The target is the DUF4097 domain-containing protein from Formimonas warabiya: MIVFLMDKRSGGEVIPEETVSGSIVTEPFSAIEMQNDVADINILYGNEYSVGYTTYEHPICTIKEGKLVIANTVEGGFVADVGKILSDIHITITVPQDVILDSIVIDSKIGKIKVDSMNAQQITVNGEMGLIHMPNIICTGLNVENKAGDVVVSGVVDGNIDIWLQTGNISLNLPKSQEKYIATLGSGLGNVILNDKSVSVVKRQGDGPYQMIAQVNIGDVVIKMD

The starting nanobody, numbered sequentially along its chain: QVQLQESGGGLVQPGGSLRLSCAASGDNFDNRSRGWYRQSPGKQRELVATIFSGRGPYHVYSVKGRFTISRENAKNAWYLQMNSLKPEDTGVYYCHAMGRLDPFSWGQGTQVTVSS

Modelled complex:
């Protein structure tokens, strides 16, 4: 089974065994756009604007019109499987305390994604394999799609929520938010638990100004917003 | 309300092929995810294949390379082409849709029997 297929220099299948590292203090940015083939991704507050990484190839990092654009791709592509990542393959993006981002956009194939305590207007994550964890976020729009791996969110969302997951559990902990939403919650094979109560289907429940859509093909949807 | 109807099941010998069809009807048809599940005798229902709007098709490992999900948007229909059928593929096949405003719709099921 091939986890990393590509030899970027020649024909043949090679599993990478070596990594590269770097750390860059960047100019200020107000938006993040990321394409990631394989790495754990961490976005958090700290002392300065920076990007740190340990990856298989140097990611391409640019800032254009206030947007940090990161491409961490494997040349020639790769054949993804549920395989092993060398420990500590990661990209970490730090912004100073009190920065409110306009957007965080992540397109990721393999890796955990942590958006830790961030304040942003729009957060959009398109994942394939890995946990998506967003503890203590503040935002005004949240869109998450993931194929395999849990989606775990807590914090405050003053806007629409649209989460789809093929396999895994969706967990939203958004205290005292019930009045904000009209909720549509569903599971193909699994349970929907709304405010600690098992339900079979939730179709457009509530009177709030925003939509909350959380749906999974296989797994549970657990929403606490009371 | 969306209603789904499966067709195309039947009896086939091992190595044979079948094509399942799912037709959707109802007002405001808006599907994010379309797919096929199956239930073998004595087992729980399992996912077979899906198409998510904006992404390519997904097939579970046991059918990858043998089954192909496809869709025909003009007819609000999707299909499961099943080739190289094995006795373990026997079961009731259900089509399924998940829309942004309708959390789940299921068809009534169509029997597929692969008999050696």
């Amino acid at each position: 089974m091939i986890v990393f297929l590509m030899d970027k220099r020649s024909g043949g299948e090679v599993i990478p065994e070596e990594t590269v590292s770097g750390s860059i203090v960047t100019e200020p940015f107000s938006a993040i756009e990321m394409q990631n083939d394989v790495a754990d991704i961490n976005i958090l507050y700290g002392n300065e604007y920076s990007v740190g990484y340990t990856t298989y190839e140097h990611p391409i990092c640019t800032i254009k019109e206030g947007k940090l654009v990161i491409a961490n791709t494997v040349e020639g592509g790769f054949v993804a499987d549920v395989g092993k990542i060398l420990s500590d393959i990661h990209i970490t993006i730090t912004v100073p305390q009190d920065v409110i981002l306009d957007s965080i956009v992540i397109d990721s194939k393999i890796g955990k994604i942590k958006v830790d305590s961030m304040n942003a207007q729009q957060i959009t994550v398109n994942g394939e394999m890995g946990l998506i964890h967003m503890p203590n976020i503040i935002c005004t729009g949240l869109n998450v799609e993931n194929k395999a791996g849990d989606v775990v969110v807590s914090g405050v969302v003053d806007g629409n929520i649209d989460i789809w997951l093929q396999t895994g559990n969706i967990s939203l902990n958004l205290p005292k938010s019930q009045e904000k939403y009209i909720a549509t919650l569903g599971s193909g094979l699994g349970n929907v638990i709304l405010n600690d109560k098992s339900v079979s289907v939730v179709k457009r429940q509530g009177d709030g100004p925003y939509q909350m859509i959380a749906q999974v093909n296989i797994g549970d949807v657990v929403i606490k917003m009371d | 309300q969306v209603q789904l109807q499966e067709s195309g099941g039947g009896l086939v010998q091992p190595g044979g092929s079948l094509r399942l069809s799912c037709a959707a009807s109802g007002d405001n048809f808006d599907n994010r995810s379309r797919g096929w599940y199956r239930q073998s005798p004595g087992k729980q229902r399992e996912l077979v294949a899906t198409i998510f709007s904006g992404r390519g098709p997904y097939h579970v490992y046991s059918v990858k390379g043998r089954f192909t999900i496809s869709r025909e948007n003009a007819k609000n229909a999707w299909y499961l082409q099943m080739n190289s059928l094995k006795p373990e593929d026997t079961g009731v096949y259900y089509c399924h849709a998940m829309g942004r405003l309708d959390p789940f719709s299921w068809g009534q099921g169509t029997q597929v029997t692969v008999s050696s």

All structures and binding effects here are computed, not measured, and may be mistaken.

Is M98S+G99S predicted to improve on the baseline, the best design so far? No, it is a step backward. These CDR3 replacements trade a hydrophobic methionine and a flexible glycine for small polar serines. Neither design settles into a reliable pose on the target, so contacts cannot explain the difference.

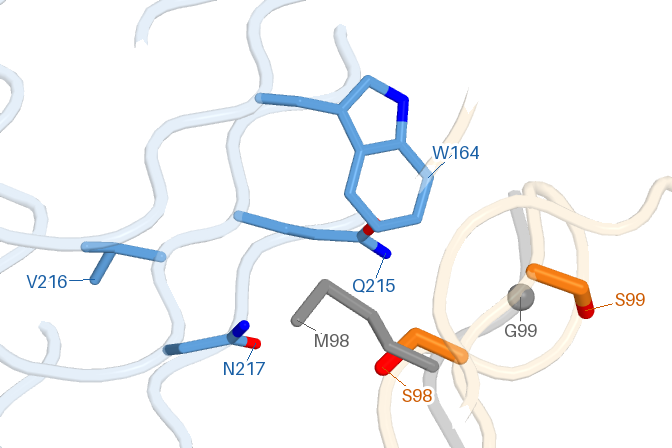
M98S+G99S near the target's Trp164, Gln215, Val216 and Asn217, with old side chains gray, new ones orange and target residues blue. In every panel, a dashed line is a polar contact in that particular model; a bond that most other predictions lack is treated as absent in the text.

Would Y58L+L101S be expected to lose grip on the target? Yes, its predicted grip loosens. CDR2 gives up an aromatic ring and CDR3 a hydrophobic side chain, but the placement remains too uncertain to suggest a cause.

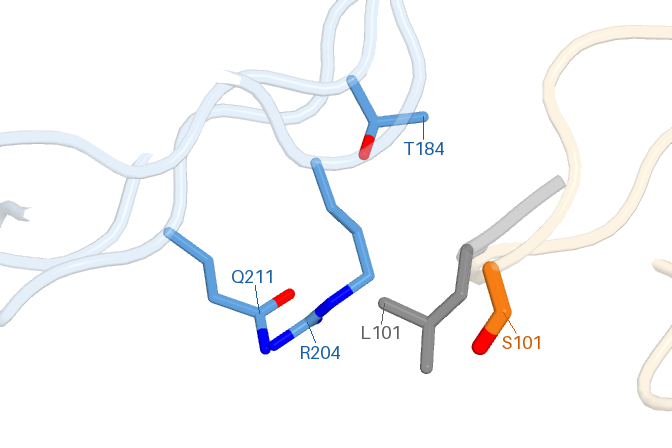
L101S near the target's Thr184, Arg204 and Gln211.

Does R32Y+R55F+D102P improve predicted binding, or is it a liability? It is a liability. Each of the three loops loses a charge, and again no dependable interface emerges to interpret.

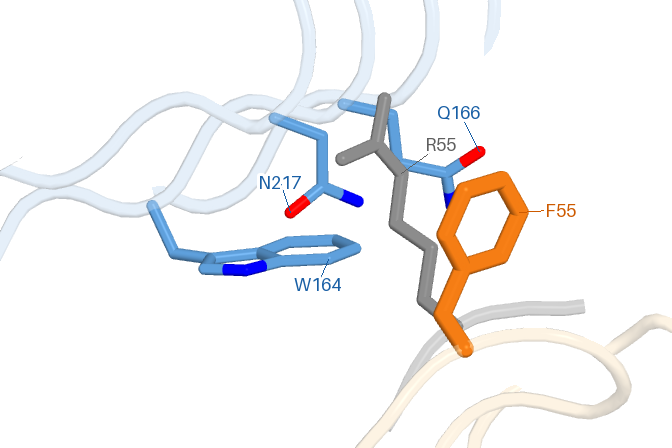
R55F by the target's Trp164, Gln166 and Asn217, with the old binder overlaid on the new pose.

Is D102K+P103R+F104G predicted to beat the baseline? No, it falls behind. CDR3 becomes more positive and probably more flexible, yet how it meets the target stays unresolved.

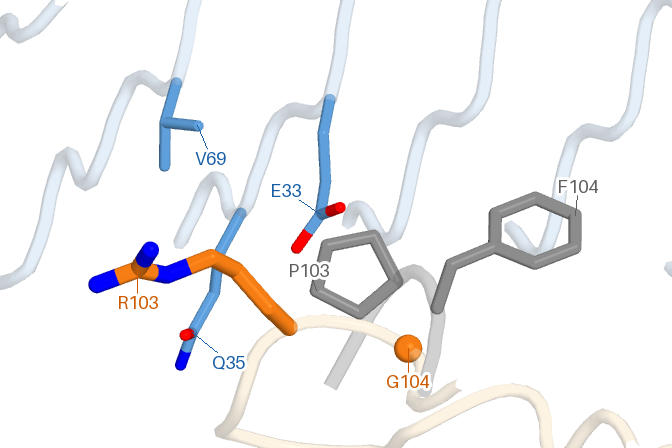
P103R+F104G by the target's Glu33, Gln35 and Val69, with the old binder overlaid on the new pose.

Would G54D+L101F+F104S loosen the modelled grip? No, it tightens, and this becomes the baseline. A credible pose appears. In CDR3, Phe101 rests against the target's Arg204, whose long side chain suits a flat ring, and Ser104 hydrogen-bonds to the backbone of the target's Ser187. In CDR2, Asp54 sits near the target's like-charged Glu145, so the gain may come despite that replacement.

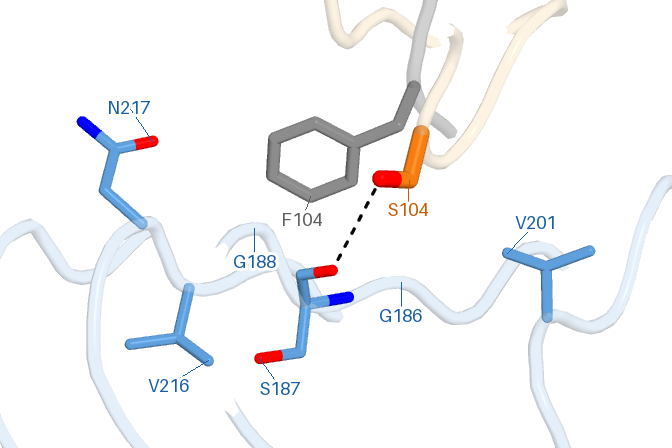
F104S among the target's Gly186, Ser187, Gly188, Val201, Val216 and Asn217.

Does G56S+P57T+Y58Q help or hinder predicted binding? It helps, and all three CDR2 replacements carry forward. Tyr58 only grazed the target's Gln166, whereas Gln58 hydrogen-bonds to Thr167 in the same target loop. Ser56 now brushes Gln166, and position 57 still has no lasting contact.

The wider interface shifts too. The binder's Thr50 gains a hydrogen bond to the target's Asn217, Asp54 a salt bridge to Lys147, and Arg100 a backbone hydrogen bond to Gln215. The binder's Arg45, Arg55 and Ser104 lose their respective links to Leu189, Glu145 and Ser187. The benefit may lie in this overall reseating.

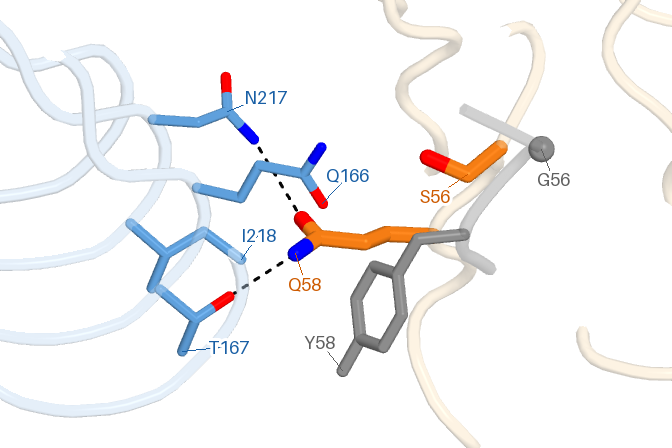
Y58Q+G56S by the target's Gln166, Thr167, Asn217 and Ile218, with the old binder overlaid on the new pose.

Is Q58E+M98N+G99S a predicted advance on the baseline? No, it is a setback. The binder's Met98 lay against the target's Trp164, Ser187, Gln215 and Val216, and Asn98 exchanges that packing for a hydrogen bond to Asn217. Glu58 loses the bond to the target's Thr167 and merely skims Lys147, while Ser99 keeps the backbone bond to Gln215. The binder's Thr50 and Phe52 also leave Asn217 for other partners. A short polar side chain probably fills methionine's place poorly.

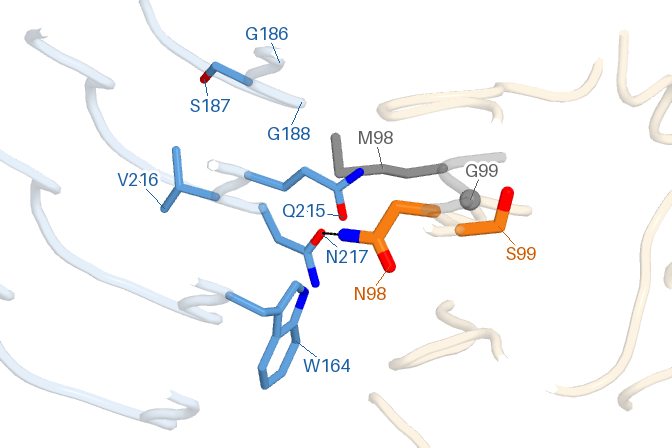
M98N+G99S among the target's Trp164, Gly186, Ser187, Gly188, Gln215, Val216 and Asn217.

Would S56K+F101I cost the binder some of its predicted grip? Yes, its hold weakens. Lys56 makes a salt bridge with the target's Glu128, but Ile101 only brushes Lys203, where Phe101 had packed against Ile213. The binder's Thr50 and Phe52 lose the target's Asn217, and Asp54 loses Lys147. The new salt bridge and some fresh packing elsewhere apparently cannot compensate.

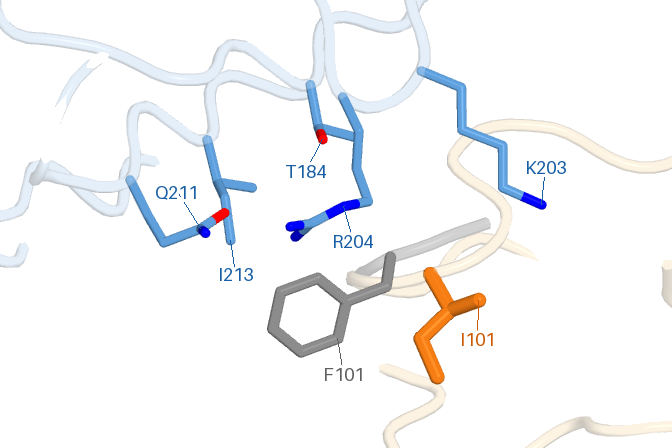
F101I near the target's Thr184, Lys203, Arg204, Gln211 and Ile213.

Is D54S+Q58Y+M98N an asset or a liability for predicted binding? It is a severe liability, leaving no trustworthy pose. The replacements remove the side chains that paired with the target's Lys147, bonded to Thr167 and packed beside Trp164. Asn98 still allowed a pose in the seventh round, so the combined losses may be responsible.

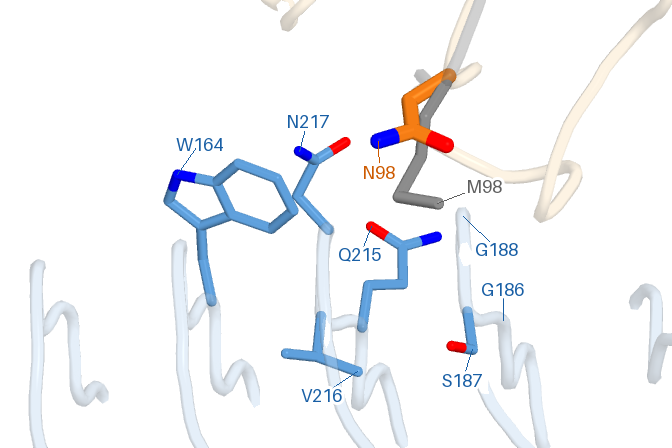
M98N by the target's Trp164, Gly186 to Gly188 and Gln215 to Asn217, with the variant overlaid on the earlier pose.

Is F52Y+P103A expected to outdo the baseline? No, it does worse. In CDR2, Tyr52 preserves phenylalanine's packing on the target's Trp164, Gln166 and Asn217 and adds a hydrogen bond to Asn217. In CDR3, Pro103 fitted against the target's Thr184, Val201 and Lys203, while Ala103 hardly reaches the latter two. Losing proline's bulk and rigidity is the likelier cause, though neither replacement is tried alone.

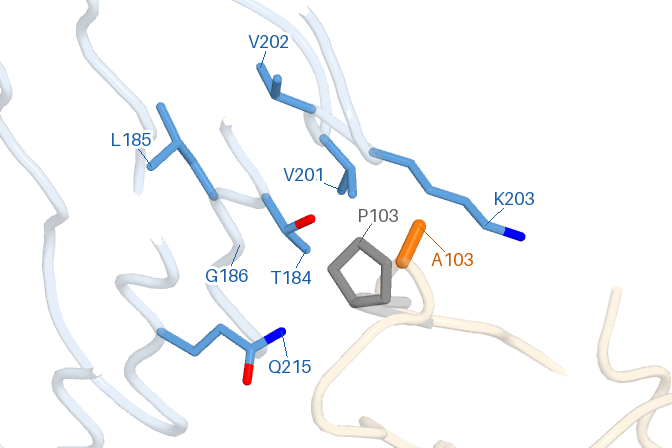
P103A near the target's Thr184 to Gly186, Val201 to Lys203 and Gln215.

Would S33H+T50N+M98F slacken the computed grip? Yes, sharply, and the pose becomes unreliable. In the baseline, Ser33 of CDR1 and Met98 both touch the target's Trp164, and Thr50 bonds to Asn217. Rigid rings may crowd a space that accommodates a small serine and a pliable methionine.

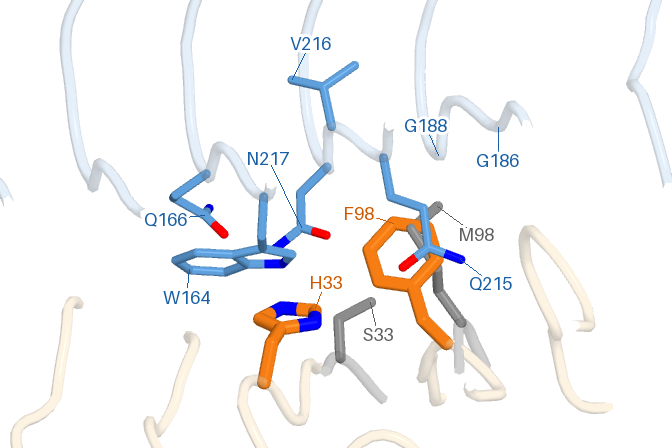
M98F+S33H by the target's Trp164, Gln166, Gly186, Gly188, Gln215, Val216 and Asn217.

Does S56R+R100G benefit predicted binding, or harm it? It does great harm, and no convincing pose survives. The binder's Arg100 formed a salt bridge with the target's Asp162, packed on Ile213 and bonded through its backbone to Gln215. Glycine supplies neither the charge nor the packing. Since Ser56 made little contact and lysine there still permitted a pose, R100G is the stronger suspect.

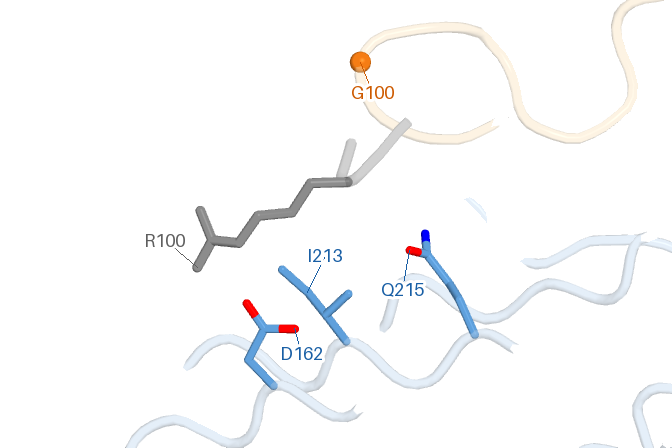
R100G by the target's Asp162, Ile213 and Gln215, with the variant overlaid on the earlier pose.

Is R32L+T50Y+S104T predicted to be better than the baseline? No, it is far worse, with no secure placement. Arg32 of CDR1 paired with the target's Asp162, lay against Trp164 and hydrogen-bonded to Gln215, and leucine cannot reproduce those polar contacts. Tyrosine may also be too large for Thr50's place beside the target's Asn217. Ser104 only skimmed the target's Val201, so its replacement probably matters less.

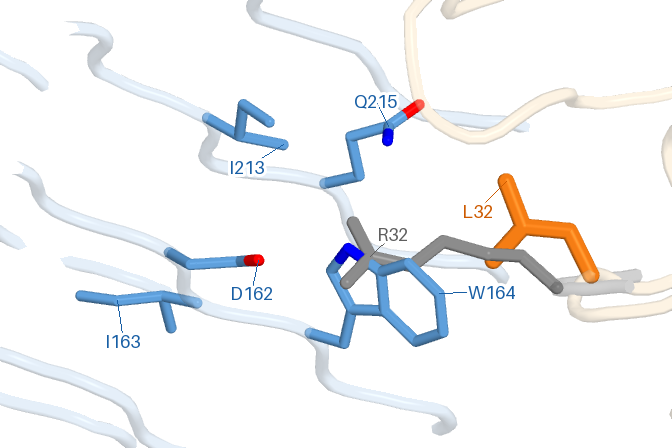
R32L near the target's Asp162, Ile163, Trp164, Ile213 and Gln215.

Would G99R+F101T be predicted to lose hold of the target? Yes, by a wide margin. Arg99 retains the backbone bond to the target's Gln215, but Thr101 gives up the packing on Ile213 and just grazes Thr184. The binder's Arg100 loses its own backbone bond to Gln215, and Phe52 slips off Asn217. Adding bulk at 99 while removing the ring at 101 may unseat CDR3.

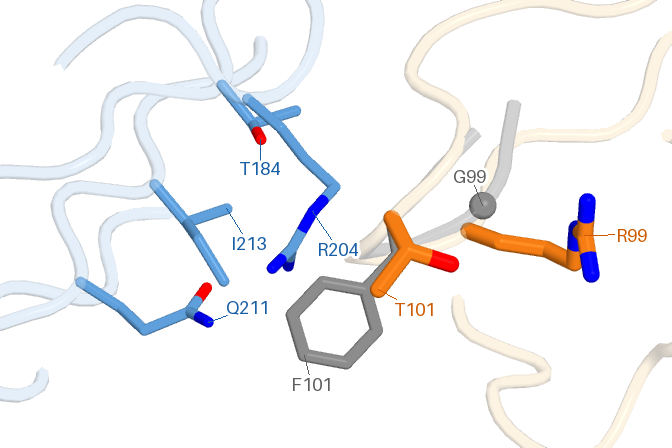
F101T+G99R near the target's Thr184, Arg204, Gln211 and Ile213.

Does N28I+D102E strengthen or weaken predicted binding? It strengthens it, and both replacements are kept. Position 28 in CDR1 has no persistent target contact before or after. Glu102 maintains aspartate's salt bridge with the target's Lys203, and the binder's Met98 gains packing on Gly186. Glutamate's extra length may let CDR3 settle more comfortably, but such similar contacts do not fully explain the gain.

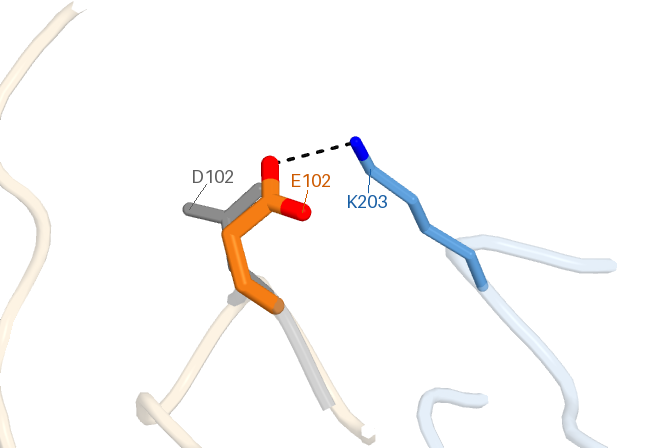
D102E beside the target's Lys203.

The best design overall, predicted to bind far better than the start and with a well-defined interface, is: QVQLQESGGGLVQPGGSLRLSCAASGDIFDNRSRGWYRQSPGKQRELVATIFSDRSTQHVYSVKGRFTISRENAKNAWYLQMNSLKPEDTGVYYCHAMGRFEPSSWGQGTQVTVSS

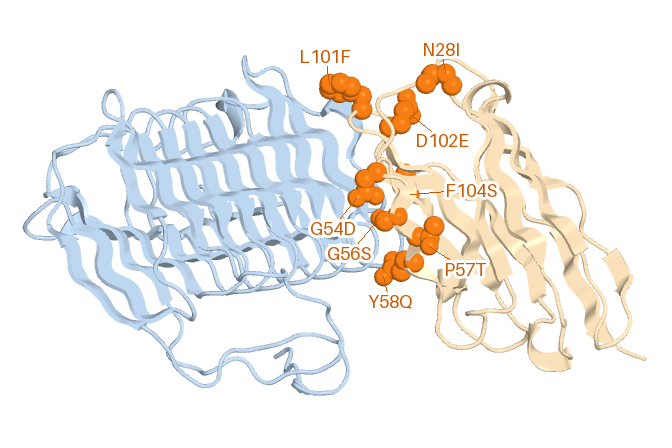
The final complex, with the target pale blue, the binder pale orange and side chains that differ from the start as orange spheres.

The predictions favor a binder that covers the target's strands around Trp164 and Gln215 and complements the charges nearby. The binder's Arg32 and Arg100 supply long, positive side chains for the target's Asp162, and acidic Glu102 meets Lys203. Flexible, hydrophobic Met98 lies against the target's Trp164 and Val216, aromatic Phe101 against Ile213, and Pro103 against Thr184, Val201 and Lys203. The binder's Gly99 and Arg100 make backbone bonds to Gln215.

Toward the target's loops, the models favor small polar side chains at binder positions 33 and 50 for bonding to Asn217, an aromatic ring at 52 against Trp164, Gln166 and Asn217, and a neutral amide at 58 for Thr167. Framework Leu47 adds hydrophobic contact with the target's Ile218.

Because every round combines replacements, individual preferences remain inferences. With that caveat, the predictions argue against removing the arginines at 32 and 100, enlarging 33, 50 or 99, making 98 polar or aromatic, shrinking 101 or 103, and giving up established packing for an extra polar contact.